# Nanobody substitutions at the surface of YigI

The target was the medium/long-chain acyl-CoA thioesterase YigI from Enterobacterales.

Target sequence: MSATLLTPEAALQLVGEIFVYHMPFNRALGLELERYEKEYAQLAFNNQPTLVGNWAQSILHGGAIASALDVAAGLVCVGSTLTRHDSITEEELRQRLSRMGTIDLRVDYLRPGRGQRFTASSTLLRAGNKVAVARVELHNEEQVYIASATATYMVG

Starting nanobody, numbered sequentially along the chain: QVQLQESGGGLVQAGGSLRLSCAASGSSGIVLSEGWYRQAPGKLRELVAAILRSGFTFYADSVKGRFTISRDNAKNTVYLQMNSLKAEDTAVYYCNAYAKPDNQHRDYWGQGTQVTVSS

Structure prediction before any mutation:
Amino acid sequence: MSATLLTPEAALQLVGEIFVYHMPFNRALGLELERYEKEYAQLAFNNQPTLVGNWAQSILHGGAIASALDVAAGLVCVGSTLTRHDSITEEELRQRLSRMGTIDLRVDYLRPGRGQRFTASSTLLRAGNKVAVARVELHNEEQVYIASATATYMVG
Amino acid sequence: QVQLQESGGGLVQAGGSLRLSCAASGSSGIVLSEGWYRQAPGKLRELVAAILRSGFTFYADSVKGRFTISRDNAKNTVYLQMNSLKAEDTAVYYCNAYAKPDNQHRDYWGQGTQVTVSS
């Protein structure tokens, strides 16, 4: 029913709201969208008891780290794909999102996930018609480099 | 803290209509997403409809075209207009809000309101 045309900026805003503030799992992680641009995304989240893997030292669970990186990668891969043209309709955006998802995520855990607040940032490495690739990094509030990932995302 | 109060549930004949209301009270901060979920006995709670801060809406396939979610920001109230009701719509309906009233995002849930659709 909606033939509403979205500018690239409006499309990014909508994708960000869907990924970060609508999806239940991402709500449970406490993700916050800090920046979202055509080829860059930045999420943040606070440490909390449910995210801890090492109970004695309040170190983030590796799965929490991987999940945050996955969401950041998805944002940049999806956002870049949906903003290739000057506009996209809401209906087309809904249809394309329903077919998109993570193909592969390879995480390198570099340092223990210590800290109070973490930032996951993603950069688009390549965008094809069917597949996009992103690089993602996780840092804490003191800029300690905790983890790195490369993600392949189905976009077509 | 945010408190959510549902109203408008009840018994209705198939083909009929109901309008659910969810009034929010307390200190909500920025509300990022609001929605309605439902749960029938023995089933998982499922999304019925959601409305994002931008105004973008989602509907479950089973209710698309029959239900409409809307929001009145002046009243801090979210509505679910349910038309052409079917027996399979019978469930407890829960209001949900995702908001940041302090430094932490949280999901808030109402107590639920029963909707029963008779054949």
């Amino acid at each position: 029913m909606s033939a509403t045309l979205l500018t690239p900026e409006a499309a990014l805003q909508l994708v960000g709201e869907i990924f970060v503030y609508h999806m239940p799992f991402n709500r449970a992680l406490g993700l916050e969208l800090e920046r979202y641009e055509k080829e860059y995304a930045q999420l943040a989240f606070n440490n909390q008891p449910t995210l801890v893997g090492n109970w004695a030292q309040s170190i983030l669970h590796g799965g929490a780290i991987a999940s945050a990186l996955d969401v950041a990668a998805g944002l940049v891969c999806v956002g870049s794909t949906l903003t290739r043209h000057d506009s996209i309709t809401e209906e087309e955006l809904r249809q394309r999102l329903s077919r998109m998802g993570t193909i592969d995520l390879r995480v390198d855990y570099l340092r223990p996930g210590r800290g109070q607040r973490f930032t996951a940032s993603s950069t688009l490495l390549r965008a094809g018609n069917k597949v996009a690739v992103a690089r993602v990094e996780l840092h804490n509030e003191e800029q300690v480099y905790i983890a790195s990932a490369t993600a392949t995302y189905m976009v077509g | 803290q945010v408190q959510l109060q549902e109203s408008g549930g009840g018994l209705v004949q198939a083909g009929g209509s109901l309008r659910l209301s969810c009034a929010a009270s307390g200190s909500s901060g920025i509300v990022l997403s609001e929605g309605w979920y439902r749960q029938a006995p023995g089933k998982l709670r499922e999304l019925v409809a959601a409305i994002l801060r931008s105004g973008f809406t989602f509907y479950a396939d089973s209710v698309k075209g029959r239900f409409t979610i809307s929001r009145d920001n002046a009243k801090n109230t979210v509505y679910l207009q349910m038309n052409s009701l079917k027996a399979e719509d019978t469930a407890v309906y829960y209001c949900n809000a995702y908001a940041k009233p302090d430094n932490q995002h949280r999901d808030y849930w109402g107590q639920g309101t029963q909707v029963t659709v008779s054949s």

Every structure and binding outcome described here came from computation, with no experimental measurement behind it.

## CDR1 and CDR2 at the helical face

Changing leucine 52 to alanine and phenylalanine 58 to methionine, both in the binder's CDR2, was predicted to weaken binding. Leu52 had packed against the target's Glu17 and His22, but alanine reached only Glu17. Met58 kept the contacts with target Ile18 and His22, while the binder's Phe56 lost those with Glu90 and Arg94. Reduced packing may explain the decline, though neither substitution could be singled out.

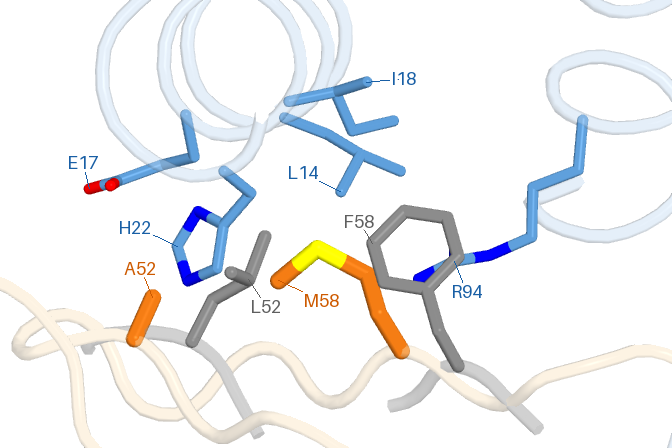
Leucine 52 to alanine and phenylalanine 58 to methionine near target Glu17, Ile18 and His22, with old side chains gray, new ones orange and target residues blue. Throughout, dashed lines are the polar contacts of just the one model drawn; a bond that most other predictions lack is treated as absent in the text.

With arginine 53 to glutamine applied in CDR2, predicted binding was maintained. Both side chains only grazed the target's Glu17, so the positive charge apparently contributed little. The parent sequence, meaning the best design so far, stayed unchanged.

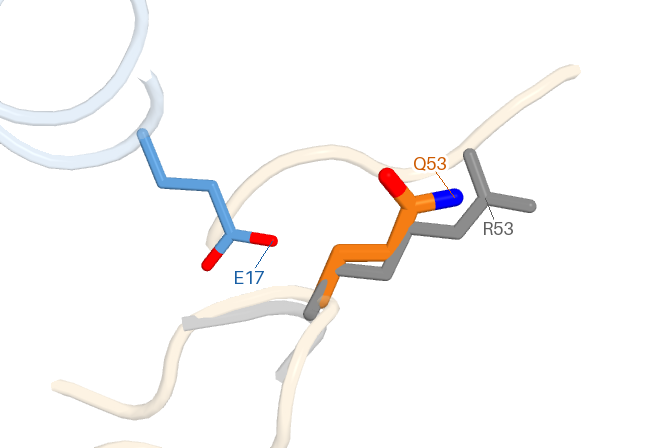
Arginine 53 to glutamine beside target Glu17.

When serine 33 to lysine in CDR1 and asparagine 96 to tyrosine in CDR3 were introduced, modelled binding held steady. Ser33 had hardly reached the target, whereas lysine packed against and hydrogen-bonded to its His22. Tyr96 preserved a hydrogen bond to target Arg27. However, lysine put a positive charge near that arginine, and the binder's Asp107 lost its salt bridge to it. Gains and losses may have cancelled, and neither substitution was kept.

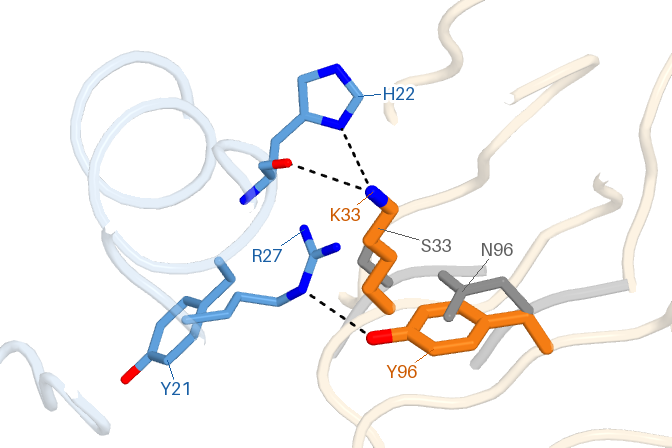
Serine 33 to lysine and asparagine 96 to tyrosine near target Tyr21, His22 and Arg27.

Combining leucine 32 to isoleucine in CDR1 with arginine 53 to serine hurt predicted binding. Ile32 still lay against the target's Tyr21, and Ser53 gained a hydrogen bond to its Glu17, while the binder's Leu52 lost touch with His22. These contacts did not clearly explain why this mutant fell short.

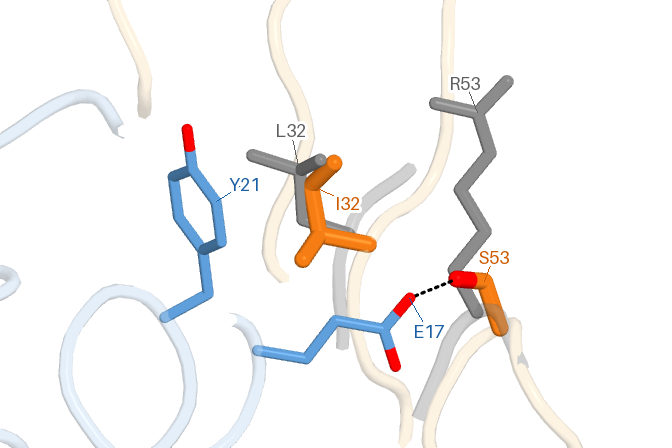
Leucine 32 to isoleucine and arginine 53 to serine with target Tyr21 and Glu17.

## Around target Tyr21, His22 and Arg27

The next mutant changed serine 33 to glutamate, and the computed outcome was an improvement. Where serine had merely brushed the surface, glutamate packed against the target's His22, hydrogen-bonded to it and formed a salt bridge with Arg27. Lysine had also engaged His22, so the complementary charge was probably the advantage. Although the binder's Leu52 lost its His22 contact, this mutant became the parent sequence.

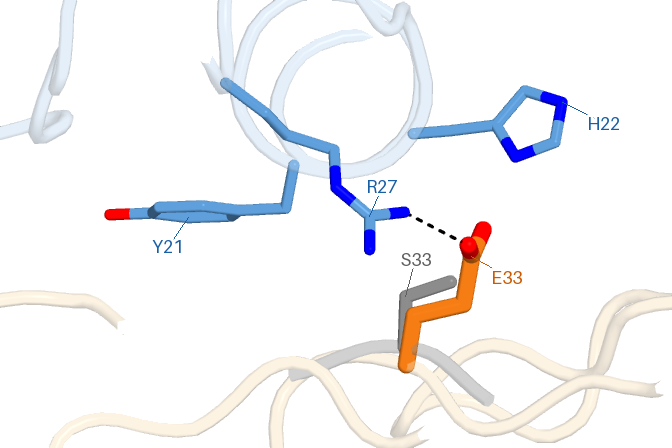
Serine 33 to glutamate among target Tyr21, His22 and Arg27.

The modelled effect of glutamate 33 to proline, together with tyrosine 98 to tryptophan in CDR3, was a large reduction in binding. Tyr98 had rested against the target's Tyr21 and Arg27 and hydrogen-bonded to the Arg27 backbone. Proline cannot reproduce glutamate's polar bonds, and tryptophan lacks tyrosine's hydroxyl. The mutant could not be placed reliably on the target, however, so the cause remained uncertain.

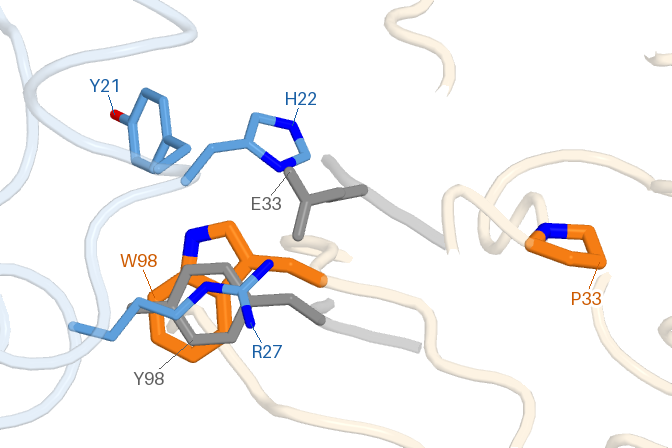
Glutamate 33 to proline and tyrosine 98 to tryptophan near target Tyr21, His22 and Arg27.

Changing leucine 32 to tyrosine was expected to tighten binding. Both residues packed against the target's Tyr21, but an aromatic ring plausibly offered it a broader, flatter partner. Contacts also shifted elsewhere: the binder's Phe58 replaced Phe56 against target Arg94, and Lys100 packed against target Glu32. Tyr32 joined Glu33 in the parent sequence.

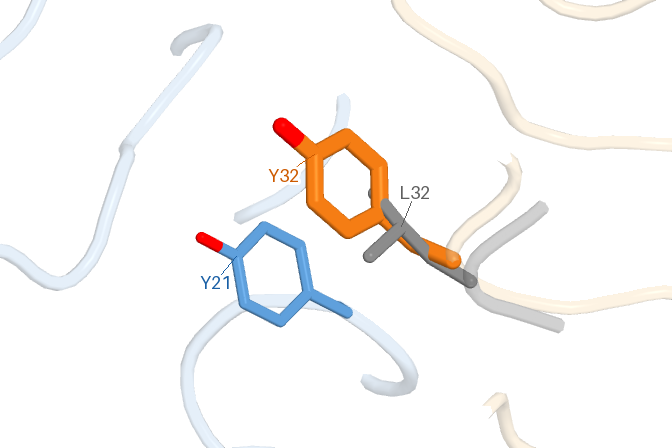
Leucine 32 to tyrosine against target Tyr21.

With arginine 53 to glutamine applied to this new parent sequence, predicted binding was again maintained. The position still made only glancing contact with the target's Glu17, and arginine stayed.

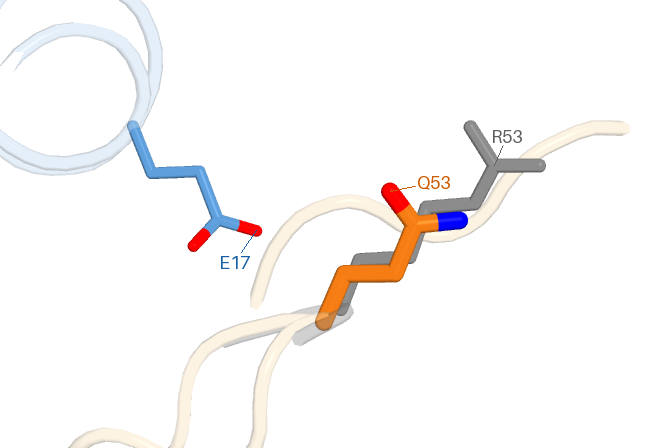
Arginine 53 to glutamine near target Glu17.

When aspartate 107 to glutamate was introduced in CDR3, computed binding held steady. Either acid formed the salt bridge with the target's Arg27, suggesting that charge mattered more than length. Aspartate was retained.

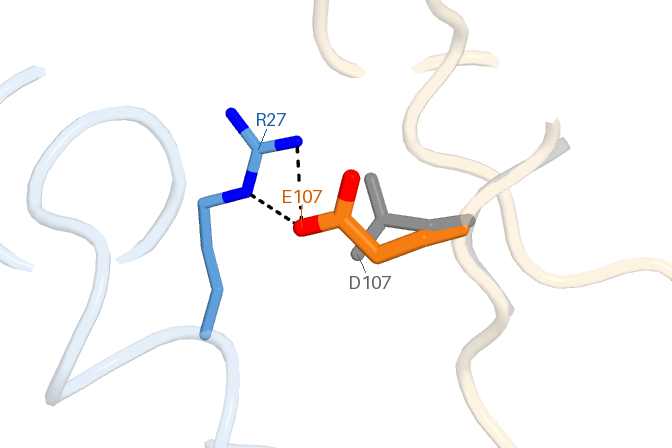
Aspartate 107 to glutamate facing target Arg27.

Changing glutamate 33 to leucine severely hurt predicted binding. Leucine still packed against the target's His22 but could supply neither the hydrogen bond nor the salt bridge to Arg27. The binder's Asn96 also lost its hydrogen bond to Arg27. Filling the space was apparently not enough at this polar site, and the mutant was discarded.

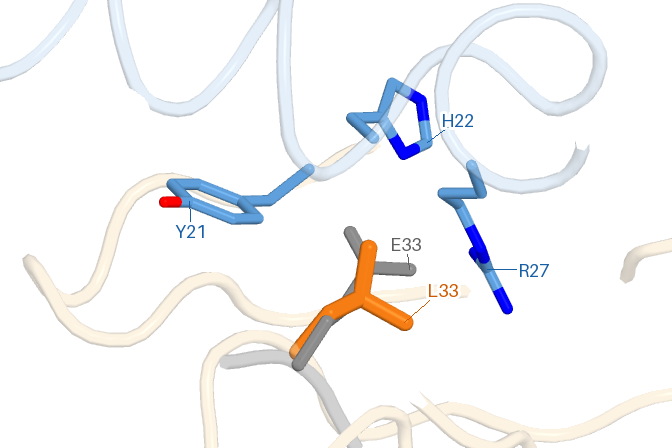
Glutamate 33 to leucine among target Tyr21, His22 and Arg27.

## CDR2 beside target Glu17

Another mutant changed leucine 52 to isoleucine, and the computed outcome was a decline. Contact with the target's Glu17 persisted, but the binder's Phe56 lost target Leu6 and took over from Phe58 against Arg94. Branching closer to the backbone may have altered how the loop sat.

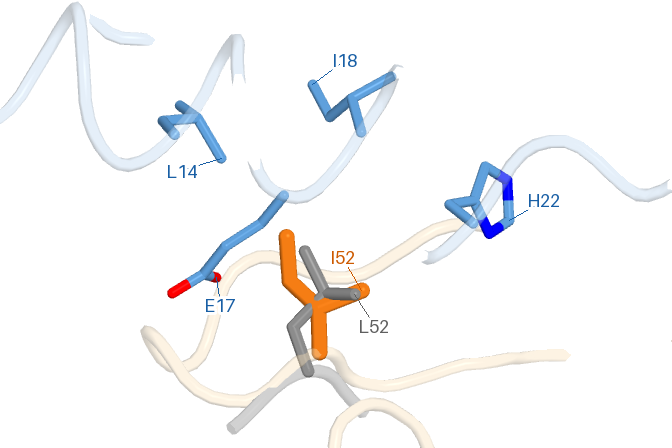
Leucine 52 to isoleucine near target Leu14, Glu17, Ile18 and His22.

The modelled effect of leucine 52 to histidine was a large drop in binding. Histidine kept the packing against the target's Glu17 and added a hydrogen bond to it, but the binder's Ser54 lost its backbone hydrogen bond to that residue. The polar ring may have disturbed a better arrangement. Leu52 remained in the parent sequence.

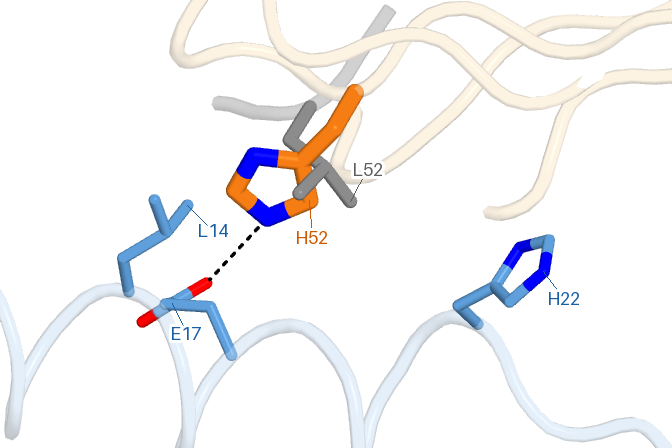
Leucine 52 to histidine near target Leu14, Glu17 and His22.

## The flanks of the interface

Changing arginine 53 to glutamine and histidine 105 to proline was expected to tighten binding. Gln53 still only skimmed the target's Glu17. In CDR3, Pro105 packed as histidine had against Gly30 in a target loop and Glu32 in a strand, while the neighbouring Gln104 gained a hydrogen bond to target Asn46. Glutamine alone had been neutral in the same parent sequence, so proline probably supplied the gain, perhaps by stiffening CDR3. Both substitutions were carried forward.

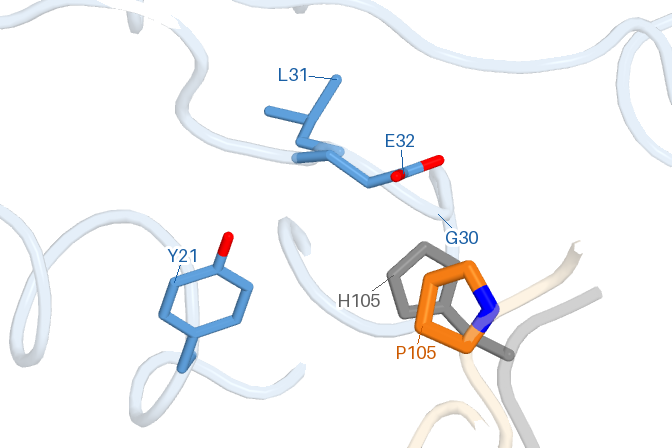
Histidine 105 to proline near target Tyr21, Gly30, Leu31 and Glu32.

With tyrosine 32 to phenylalanine and phenylalanine 56 to tryptophan applied, predicted binding was maintained. Phe32 still met the target's Tyr21, suggesting that the hydroxyl was dispensable. In CDR2, Trp56 touched the same target residues as Phe56 did in this parent sequence: Leu14, Glu90 and Arg94. Neither substitution was adopted.

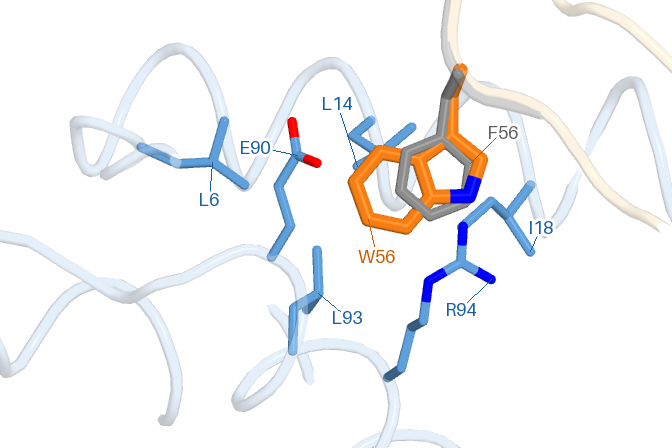
Phenylalanine 56 to tryptophan among target Leu6, Leu14, Ile18, Glu90, Leu93 and Arg94.

When leucine 52 to phenylalanine and glutamine 104 to glutamate were introduced, modelled binding held steady. Phe52 reached beyond the target's Glu17 to Leu14, Ile18 and His22, but the binder's Phe58 lost Ile18, so packing may simply have been redistributed. Glu104 preserved the hydrogen bond to target Asn46. The parent sequence stood.

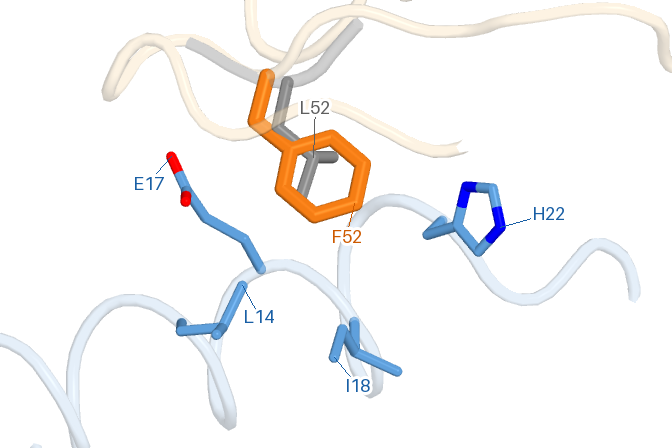
Leucine 52 to phenylalanine near target Leu14, Glu17, Ile18 and His22.

Changing threonine 57 to isoleucine in CDR2 was neutral for predicted binding. Both residues made a backbone hydrogen bond to the target's Arg94, which probably explains why the side chain mattered little. Threonine was kept.

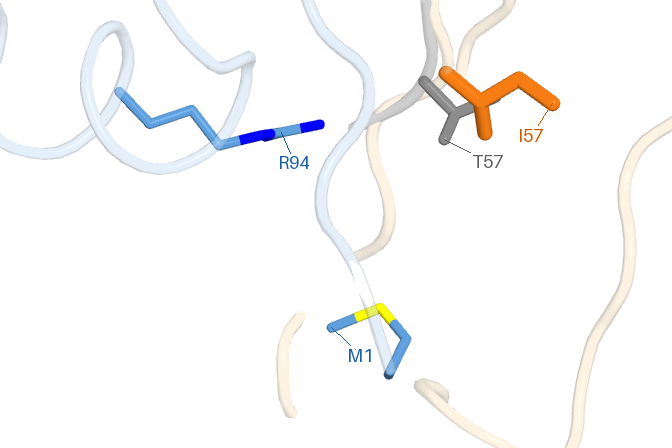
Threonine 57 to isoleucine near target Met1 and Arg94.

## What the YigI surface favored

The best design carried leucine 32 to tyrosine, serine 33 to glutamate, arginine 53 to glutamine and histidine 105 to proline. It was predicted to bind far better than the starting nanobody, and its interface was modelled with confidence.

Final sequence: QVQLQESGGGLVQAGGSLRLSCAASGSSGIVYEEGWYRQAPGKLRELVAAILQSGFTFYADSVKGRFTISRDNAKNTVYLQMNSLKAEDTAVYYCNAYAKPDNQPRDYWGQGTQVTVSS

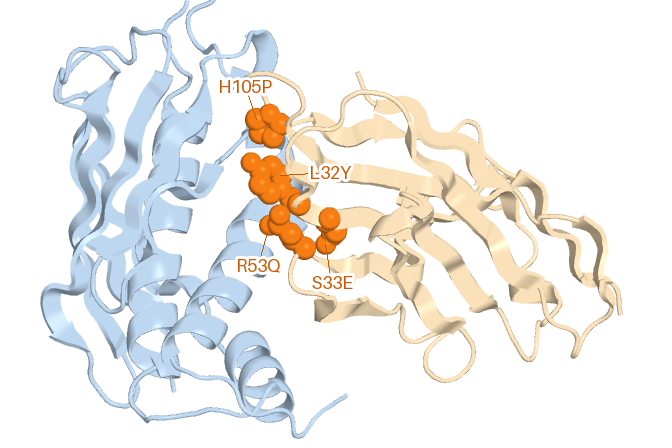
The final complex, with the target pale blue, the binder pale orange and side chains that differ from the start shown as orange spheres.

The predictions favored acidic and hydrogen-bonding partners around the target's Arg27, supplied by the binder's Glu33, Asn96, Tyr98 and an acid at 107. Glu33 also engaged target His22, while target Tyr21 favored an aromatic ring at binder position 32.

In CDR2, they favored leucine at 52, with phenylalanine tolerated in a double mutant, beside the hydrogen bonds from Ser54 to target Glu17. Aromatic residues at 56 and 58 covered the target's Leu14, Ile18 and neighbours. In CDR3, proline was preferred at 105, alongside a salt bridge from Lys100 to target Glu32 and a hydrogen bond from position 104 to target Asn46. Positions 53 and 57 accepted glutamine and isoleucine, respectively, with little effect.

The predictions argued against leucine at 33, histidine or isoleucine at 52, and Pro33 combined with Trp98. The pairs Ala52 with Met58 and Ile32 with Ser53 were also disfavored.